A histidine in a loop beside a helix marked the modelled binding site on this target, a DivIVA domain-containing protein from Mycobacteriaceae. The binder was a nanobody of 126 residues, numbered sequentially along its chain. All structures were computed, and every change in binding reflects a prediction about the interface, not a measurement.

Target: MDRRRIGDGRSAARTRSVRLRSQSMSEPSGGLTADAVRSATFSKPPLGKRGYDPKSVRDFLALTARRLEGRGHLCAADVRSIRFPKPPLGRRGYHDGEVDEYMVTVAAAIAALDGQ

Starting design: EVQLVESGGGLVQPGGSLRLSCAASGRTFSLNDMAWFRQAPGQEREFVAGINITLGLTLYADSVRGRFTNSRDNSKNTLYLQMNSLRAEDTAVYYCAAAGDTVFDREEYQPGMDYWGQGTLVTVSS

This is the structural model for those sequences.
Amino acid sequence: MDRRRIGDGRSAARTRSVRLRSQSMSEPSGGLTADAVRSATFSKPPLGKRGYDPKSVRDFLALTARRLEGRGHLCAADVRSIRFPKPPLGRRGYHDGEVDEYMVTVAAAIAALDGQ
Amino acid sequence: EVQLVESGGGLVQPGGSLRLSCAASGRTFSLNDMAWFRQAPGQEREFVAGINITLGLTLYADSVRGRFTNSRDNSKNTLYLQMNSLRAEDTAVYYCAAAGDTVFDREEYQPGMDYWGQGTLVTVSS
Repeated sequence: MDRRRIGDGRSAARTRSVRLRSQSMSEPSGGLTADAVRSATFSKPPLGKRGYDPKSVRDFLALTARRLEGRGHLCAADVRSIRFPKPPLGRRGYHDGEVDEYMVTVAAAIAALDGQ
Repeated sequence: EVQLVESGGGLVQPGGSLRLSCAASGRTFSLNDMAWFRQAPGQEREFVAGINITLGLTLYADSVRGRFTNSRDNSKNTLYLQMNSLRAEDTAVYYCAAAGDTVFDREEYQPGMDYWGQGTLVTVSS
């Protein structure tokens, strides 16, 4: 982004997005973007498990996306403490393990913004 | 329709505490976001604290984080703002607001809020 992509012929490869889990610097979200967050998808949980309520996950990701755009008041502690409700009875929502793993990535990205 | 009524404002010394209440009545089952805003003389109205009811998530403006606590009593449809370590710059009219959907856009809260209370004055003065 910016001049770092000086795609000079020195074979400085295209800039790779900084891996979100490995970066807590002040870089712009380490490759996690508001658009990525808004378009994130999750599998259904294994048979016999209910997972997380999709609307609740979507609503939280919308708050995350806003924070990644430099708005809002979501902080890393909020991400670490969030507990998603289960979906309506008789339905399977989002895979809880996948959502939990994604929240680790989100927390790291938000923590980088909190350090600013 | 929803009506919001704030109470609990008053005069307090710096370093003191107050608890504000916002009682909601009417079609309260449709609410999902509730928040406190404040407006000091000559200033624009600003977000103070908000709660998303479904998520149980509470957000705070940086200027009040760690000093104010926002909470809700589901059985009474009442939003509370516990304000501790009050400072002169906390002097303002405090407004309760509510919306039927998630609208935590802190810079544009007013366009997203459907209902507003009348306000309660908090004065922090020696």

At the start, that histidine, the target's His73, met the binder's framework residues Phe47 and Arg65 and its CDR2 residue Leu59. Also in CDR2, Leu55 lay against the target's Ser56, Phe60, Ile82 and Phe84, and Leu57 against Phe60 and Asp78. From CDR3, Phe104 reached the target's Leu63, and Glu107 its Arg71. Each candidate was built on the best design so far, the incumbent, and compared with it.

## Candidate 1

The prediction was that N52V+F104W strengthened binding, and it became the incumbent. In CDR3, Phe104 had rested on the target's Leu63, whereas the broader Trp104 lay against its Asp59. The binder's Glu108 also gained a salt bridge to the target's Arg71. CDR2 position 52 had no lasting contact either way, so the larger ring was the more visible, though unproven, explanation.

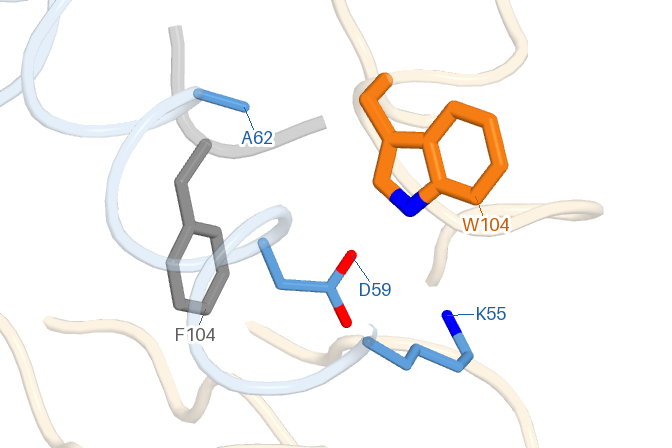
F104W near the target's Lys55, Asp59 and Ala62, with the old binder laid onto the new pose, the old side chain gray, the new one orange and target residues blue. The close-ups each come from a single predicted structure, whose polar contacts are dashed; a bond that most other predictions lack is treated as absent in the text.

## Candidate 2

Within the binder, L57G+L59K+Q110L greatly decreased predicted affinity, and no reliable pose emerged. Leu57 had covered the target's Phe60 and Asp78, and Leu59 its His73 and Leu74, while CDR3's Gln110 had no regular partner. Removing one leucine side chain and putting a charge in place of the other probably spoiled the nonpolar packing.

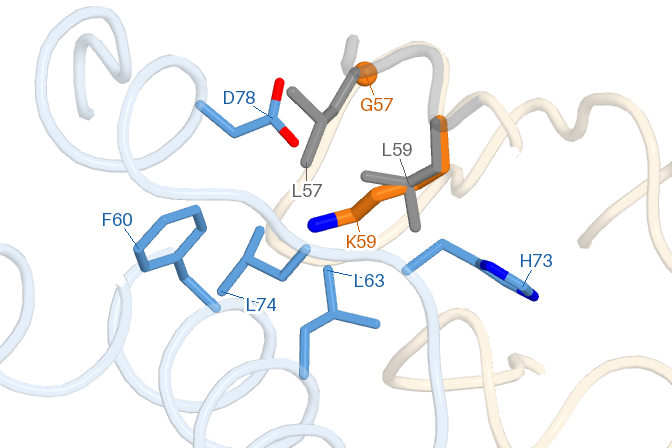
L59K and L57G laid onto the earlier pose, near the target's Phe60, His73, Leu74 and Asp78.

## Candidate 3

With T54S+E108D, modelled recognition of the target improved, and both substitutions were kept. CDR2's Thr54 had only grazed the target's Asp59; Ser54 hydrogen-bonded to it and made a backbone hydrogen bond with the target's Ser56. In CDR3, the shorter Asp108 gave up the Arg71 salt bridge and merely brushed the target's Arg66, with which the binder's Arg106 gained a backbone hydrogen bond. The new bonds apparently outweighed the lost bridge.

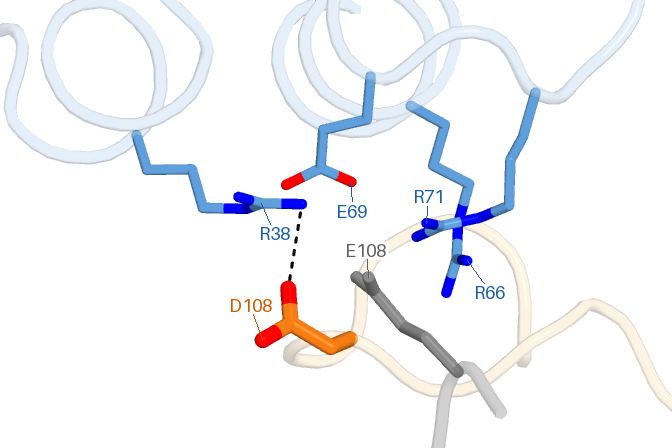
E108D near the target's Arg38, Arg66, Glu69 and Arg71.

## Candidate 4

Here S54G+L59E sharply lowered predicted binding, leaving the binder without a dependable placement. Glycine removed the hydroxyl that had bonded to the target's Asp59. Glutamate put a charge where leucine had nestled among the target's Leu63, His73 and Leu74, a likely poor match for that largely nonpolar patch.

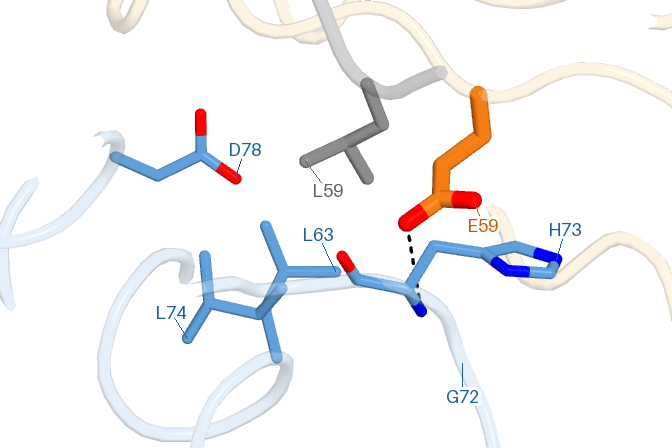
L59E near the target's Leu63, His73, Leu74 and Asp78.

## Candidate 5

The L59I+W104A+Y109Q variant was expected to be less able to bind, and was set aside. Ile59 kept the target's Leu63 and His73 but missed Leu74. In CDR3, Ala104 lost the tryptophan's contact with Leu63, and Gln109 lost the tyrosine's light touch on the target's Arg66. The binder's Thr102 gained a hydrogen bond to the target's Asp59, seemingly too little to offset the lost packing.

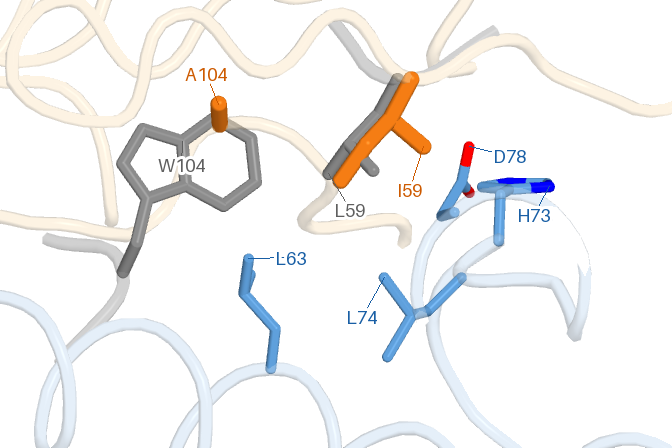
L59I and W104A near the target's Leu63, His73, Leu74 and Asp78.

## Candidate 6

The computed interaction between the target and the S54N+L55Y+L57M variant suffered badly, with no trustworthy pose. These CDR2 substitutions altered the serine bonded to the target's Ser56 and Asp59, and both leucines on its Phe60. Leu55 had also fitted against the target's Ile82 and Phe84, where a bulkier tyrosine with a polar tip may not have suited.

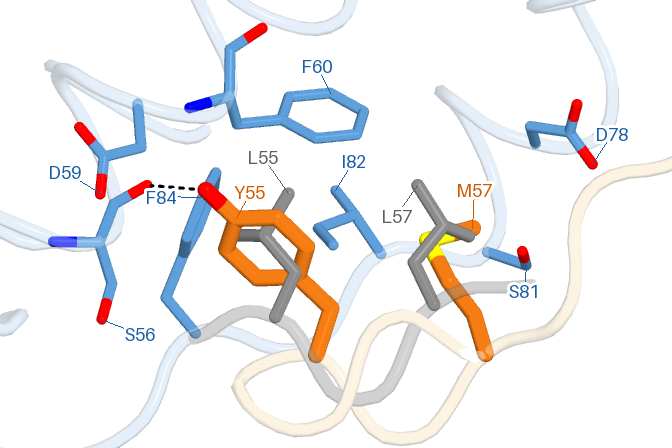
L55Y and L57M near the target's Ser56, Phe60, Asp78, Ile82 and Phe84.

## Candidate 7

The forecast for L59N+R106Y+E107G was much weaker binding. Polar Asn59 held the target's His73 but let go of Leu63 and Leu74, and the binder's Arg65 left the target's Cys75. Tyr106 lost the backbone bond to the target's Arg66, and Gly107 skimmed His73 instead of Arg66. Thinner packing around the target's loop probably contributed.

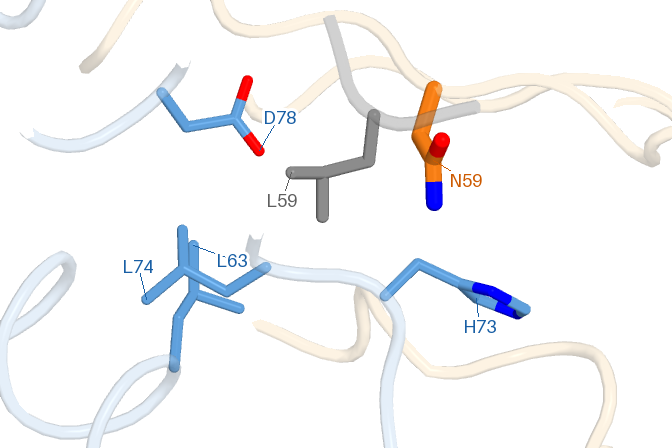
L59N near the target's Leu63, His73, Leu74 and Asp78.

## Candidate 8

Within the binder, N32F+T102S+E107A increased predicted affinity, making this the incumbent. CDR3's Thr102 had only brushed the target's Lys55, whereas Ser102 hydrogen-bonded to its Asp59. The binder's Ser54 settled against the target's Lys55 and Ser56. Phe32 in CDR1 had no consistent contact, and position 107 still grazed the target's Arg66. The added bond plausibly helped, even though the binder's Leu57 left the target's Phe60 and its Asp33 came near the like-charged Asp59.

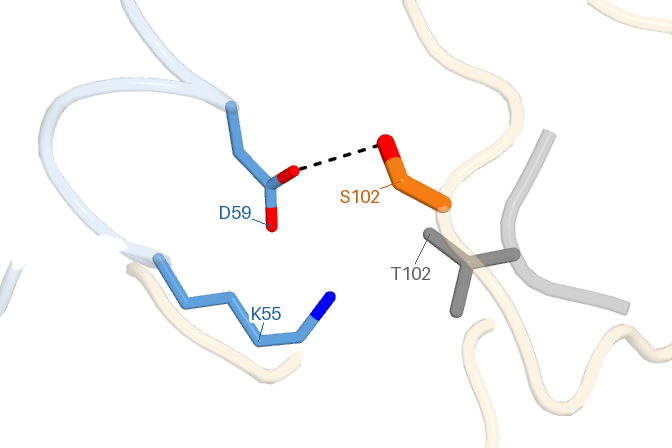
T102S near the target's Lys55 and Asp59.

## Candidate 9

With S102I+W104F, predicted recognition deteriorated. Ile102, lacking a hydroxyl, lost the bond to the target's Asp59, and the binder's Ser54 lost its packing against Lys55 and Ser56 on the target. Phe104 still reached the target's Asp59 and Leu63, as tryptophan had, so the missing hydrogen bond was the more obvious suspect.

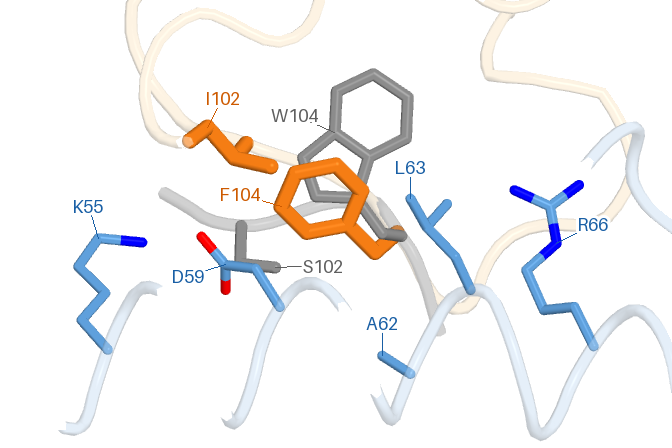
W104F and S102I near the target's Lys55, Asp59, Leu63 and Arg66.

## Candidate 10

Here V52Y+S102N+Y109R lowered modelled binding severely. Tyr52 leaned on the target's Leu63, which valine had only skimmed, and the binder's Leu57 regained the target's Phe60. However, Asn102 lost the bond to the target's Asp59, and Arg109 made no lasting contact. Tyr109 had by then been lying across the target's Leu63 and His73 and bonding to the histidine's backbone, a double role that arginine seemed unable to fill.

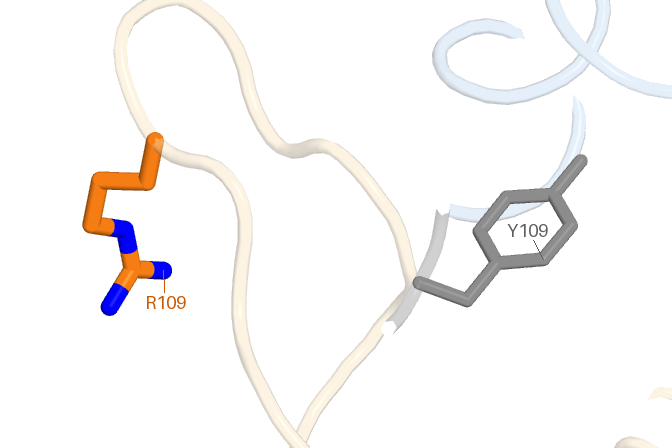
Y109R, with the old binder laid onto the new pose and no target residue close enough to draw.

## Candidate 11

The S54N+L55P variant was predicted to be far less able to bind. Asn54 still hydrogen-bonded to the target's Ser56 and Asp59, but lacked serine's backbone bond and its contact with Lys55. Pro55 kept leucine's partners except Asp59, from which the binder's Ser102 and Trp104 also withdrew. Gains by the binder's Leu57 and Asp105 did not compensate. Proline's constrained backbone or the larger asparagine may have disturbed the arrangement around that target aspartate.

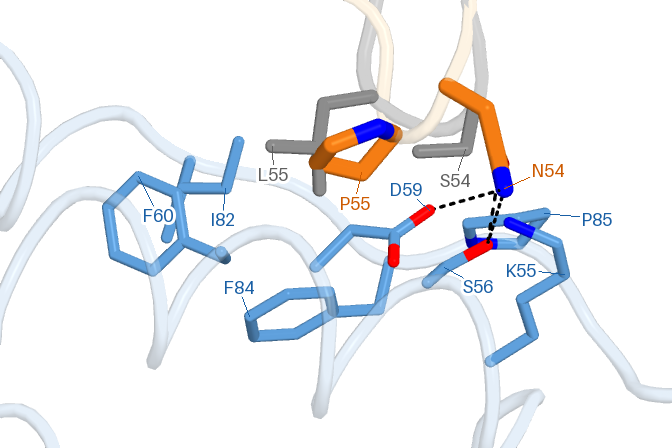
L55P and S54N near the target's Ser56, Asp59, Phe60, Ile82 and Phe84.

## Candidate 12

The modelled interaction with the S102T+W104F variant suffered. Both positions had returned to their starting residues, and neither held a regular contact: the bond to the target's Asp59 and the ring's packing against Asp59 and Leu63 disappeared. A new salt bridge from the binder's Asp105 to the target's Arg66 was not enough. This supported serine and tryptophan as a pair without separating their effects.

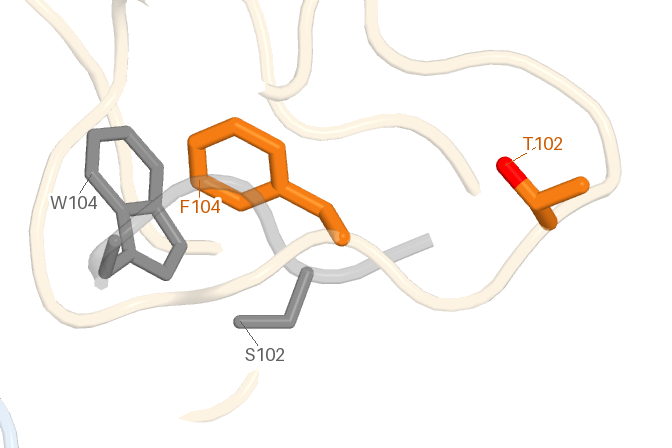
W104F and S102T, with the old binder laid onto the new pose and no target residue near enough to show.

## Candidate 13

The prediction was that I53V+G100R+R106S strengthened binding, and all three were carried forward. Position 53 in CDR2 and position 100 in CDR3 had no persistent target contact before or after. Ser106 made a backbone hydrogen bond with the target's Arg66, which Arg106 had by then only grazed. Removing a positive charge beside that arginine may have helped, but the contacts explained little else.

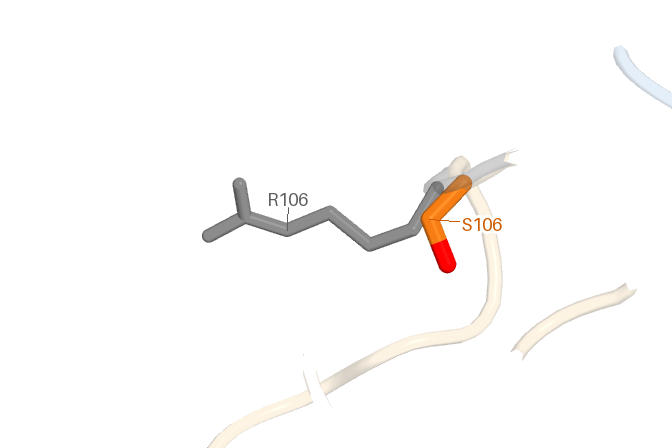
R106S, with no target residue close enough to draw.

## Candidate 14

Within the binder, L59G+D105R greatly decreased expected affinity, and no credible pose was found. Glycine removed the side chain covering the target's His73 and Leu74. In the incumbent, CDR3's Asp105 lay against the target's Ala62 and formed a salt bridge with its Arg38, so reversing the charge probably turned attraction into repulsion.

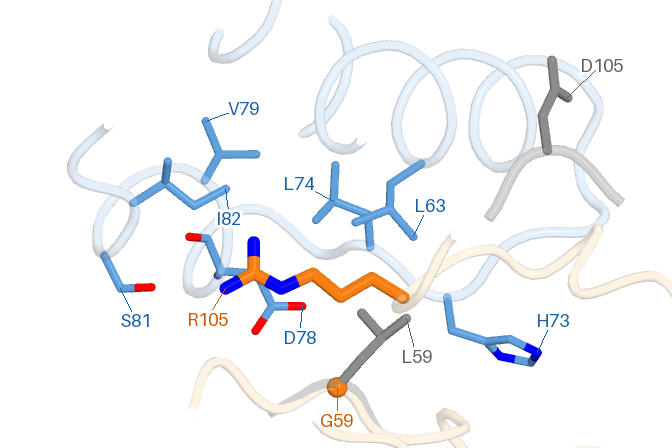
D105R and L59G laid onto the earlier pose, with the target's Leu63, His73, Leu74 and Asp78.

## Candidate 15

With V52Q+L57M+L59G, computed recognition deteriorated steeply, and the binder's placement became uncertain. Val52 had lightly touched the target's Asp59 and Leu63, and Leu57 had rested on its Asp78. Again stripping the binder's Leu59 from the target's His73 and Leu74 was a likely cause, though not an isolated one.

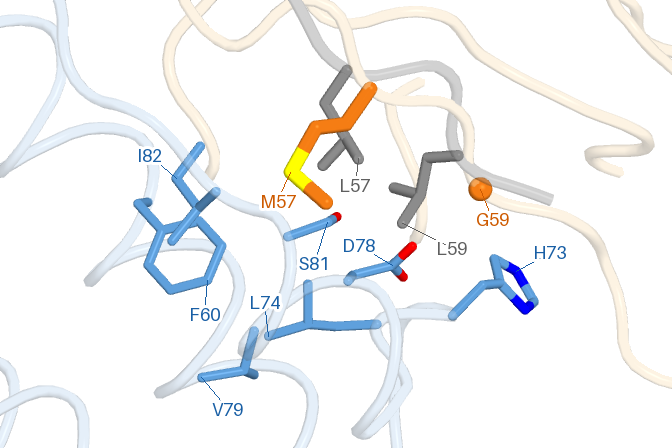
L57M and L59G near the target's Phe60, His73, Leu74 and Asp78.

## Candidate 16

Here D105G+S106G lowered predicted binding by a wide margin. Gly106 preserved the backbone bond to the target's Arg66, but Gly105 lost the Arg38 salt bridge and only skimmed the target's Ala62. The binder's Asp108 also lost a hydrogen bond to the target's His73. That pointed to the missing aspartate side chain, although adjacent glycines may also have loosened CDR3.

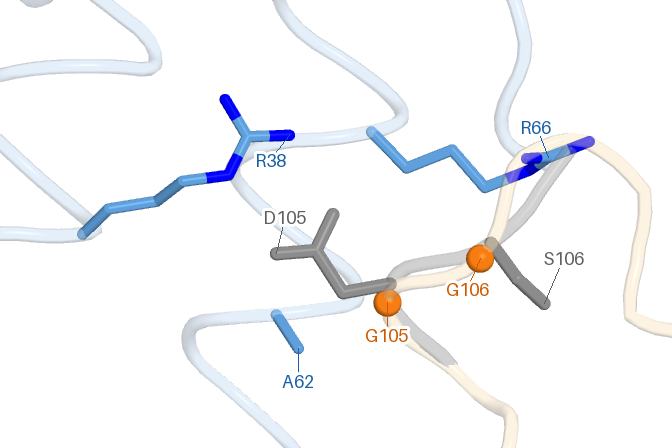
D105G and S106G near the target's Arg38, Ala62 and Arg66.

## Candidate 17

The S54K+L55G+L59D variant was expected to be far less able to bind, and yielded no reliable pose. Lysine replaced the small hydroxyl beside the target's Lys55, Ser56 and Asp59. Glycine vacated the patch around the target's Phe60, Ile82 and Phe84, and aspartate brought a charge to its Leu74. Any of these could have contributed.

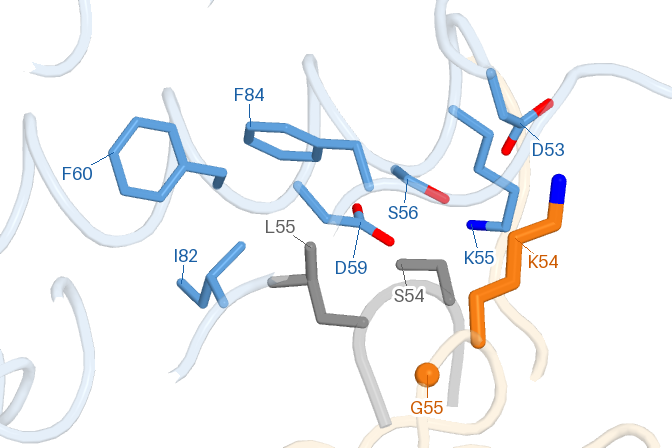
L55G and S54K laid onto the earlier pose, near the target's Lys55, Ser56, Asp59, Phe60 and Phe84.

## The resulting design

Candidate 13 was the best overall, with a confidently modelled interface and predicted binding far better than the starting design's. It carried N32F+N52V+I53V+T54S+G100R+T102S+F104W+R106S+E107A+E108D.

Final design: EVQLVESGGGLVQPGGSLRLSCAASGRTFSLFDMAWFRQAPGQEREFVAGIVVSLGLTLYADSVRGRFTNSRDNSKNTLYLQMNSLRAEDTAVYYCAAARDSVWDSADYQPGMDYWGQGTLVTVSS

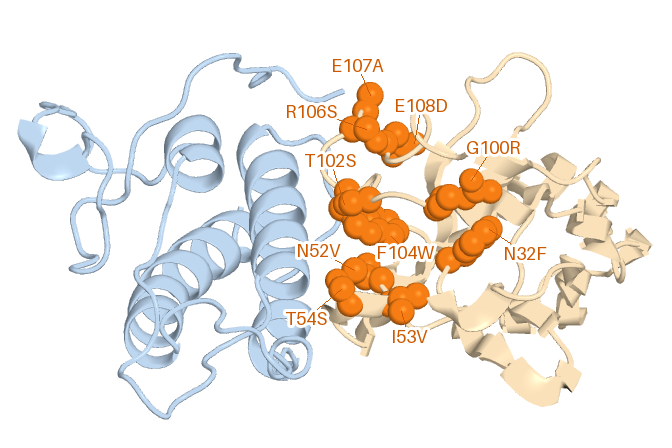
The whole final complex, with the target pale blue, the binder pale orange and side chains that differ from the start as orange spheres.

The predictions favored leucines in CDR2: Leu55 against the target's Phe60, Ile82 and Phe84, Leu57 against its Asp78, and Leu59 against its His73 and Leu74. The binder's Phe47, Arg65, Asp108 and Tyr109 also gathered around His73, with Arg65 bridging to Asp78. The target's Asp59 was best served by small hydroxyl side chains at binder positions 54 and 102, with tryptophan at 104 spanning Asp59 and Leu63. The target's Arg38 suited an acidic partner at binder position 105, while its Arg66 was engaged through a backbone bond with Ser106.

Because substitutions always came in groups, these preferences remained inferences. On the binder, the predictions argued against charged, polar or absent side chains at 59, any loss of the leucines at 55 and 57, replacement of either serine facing the target's Asp59, smaller residues at 104, and removal of the acid at 105 or the aromatic ring at 109.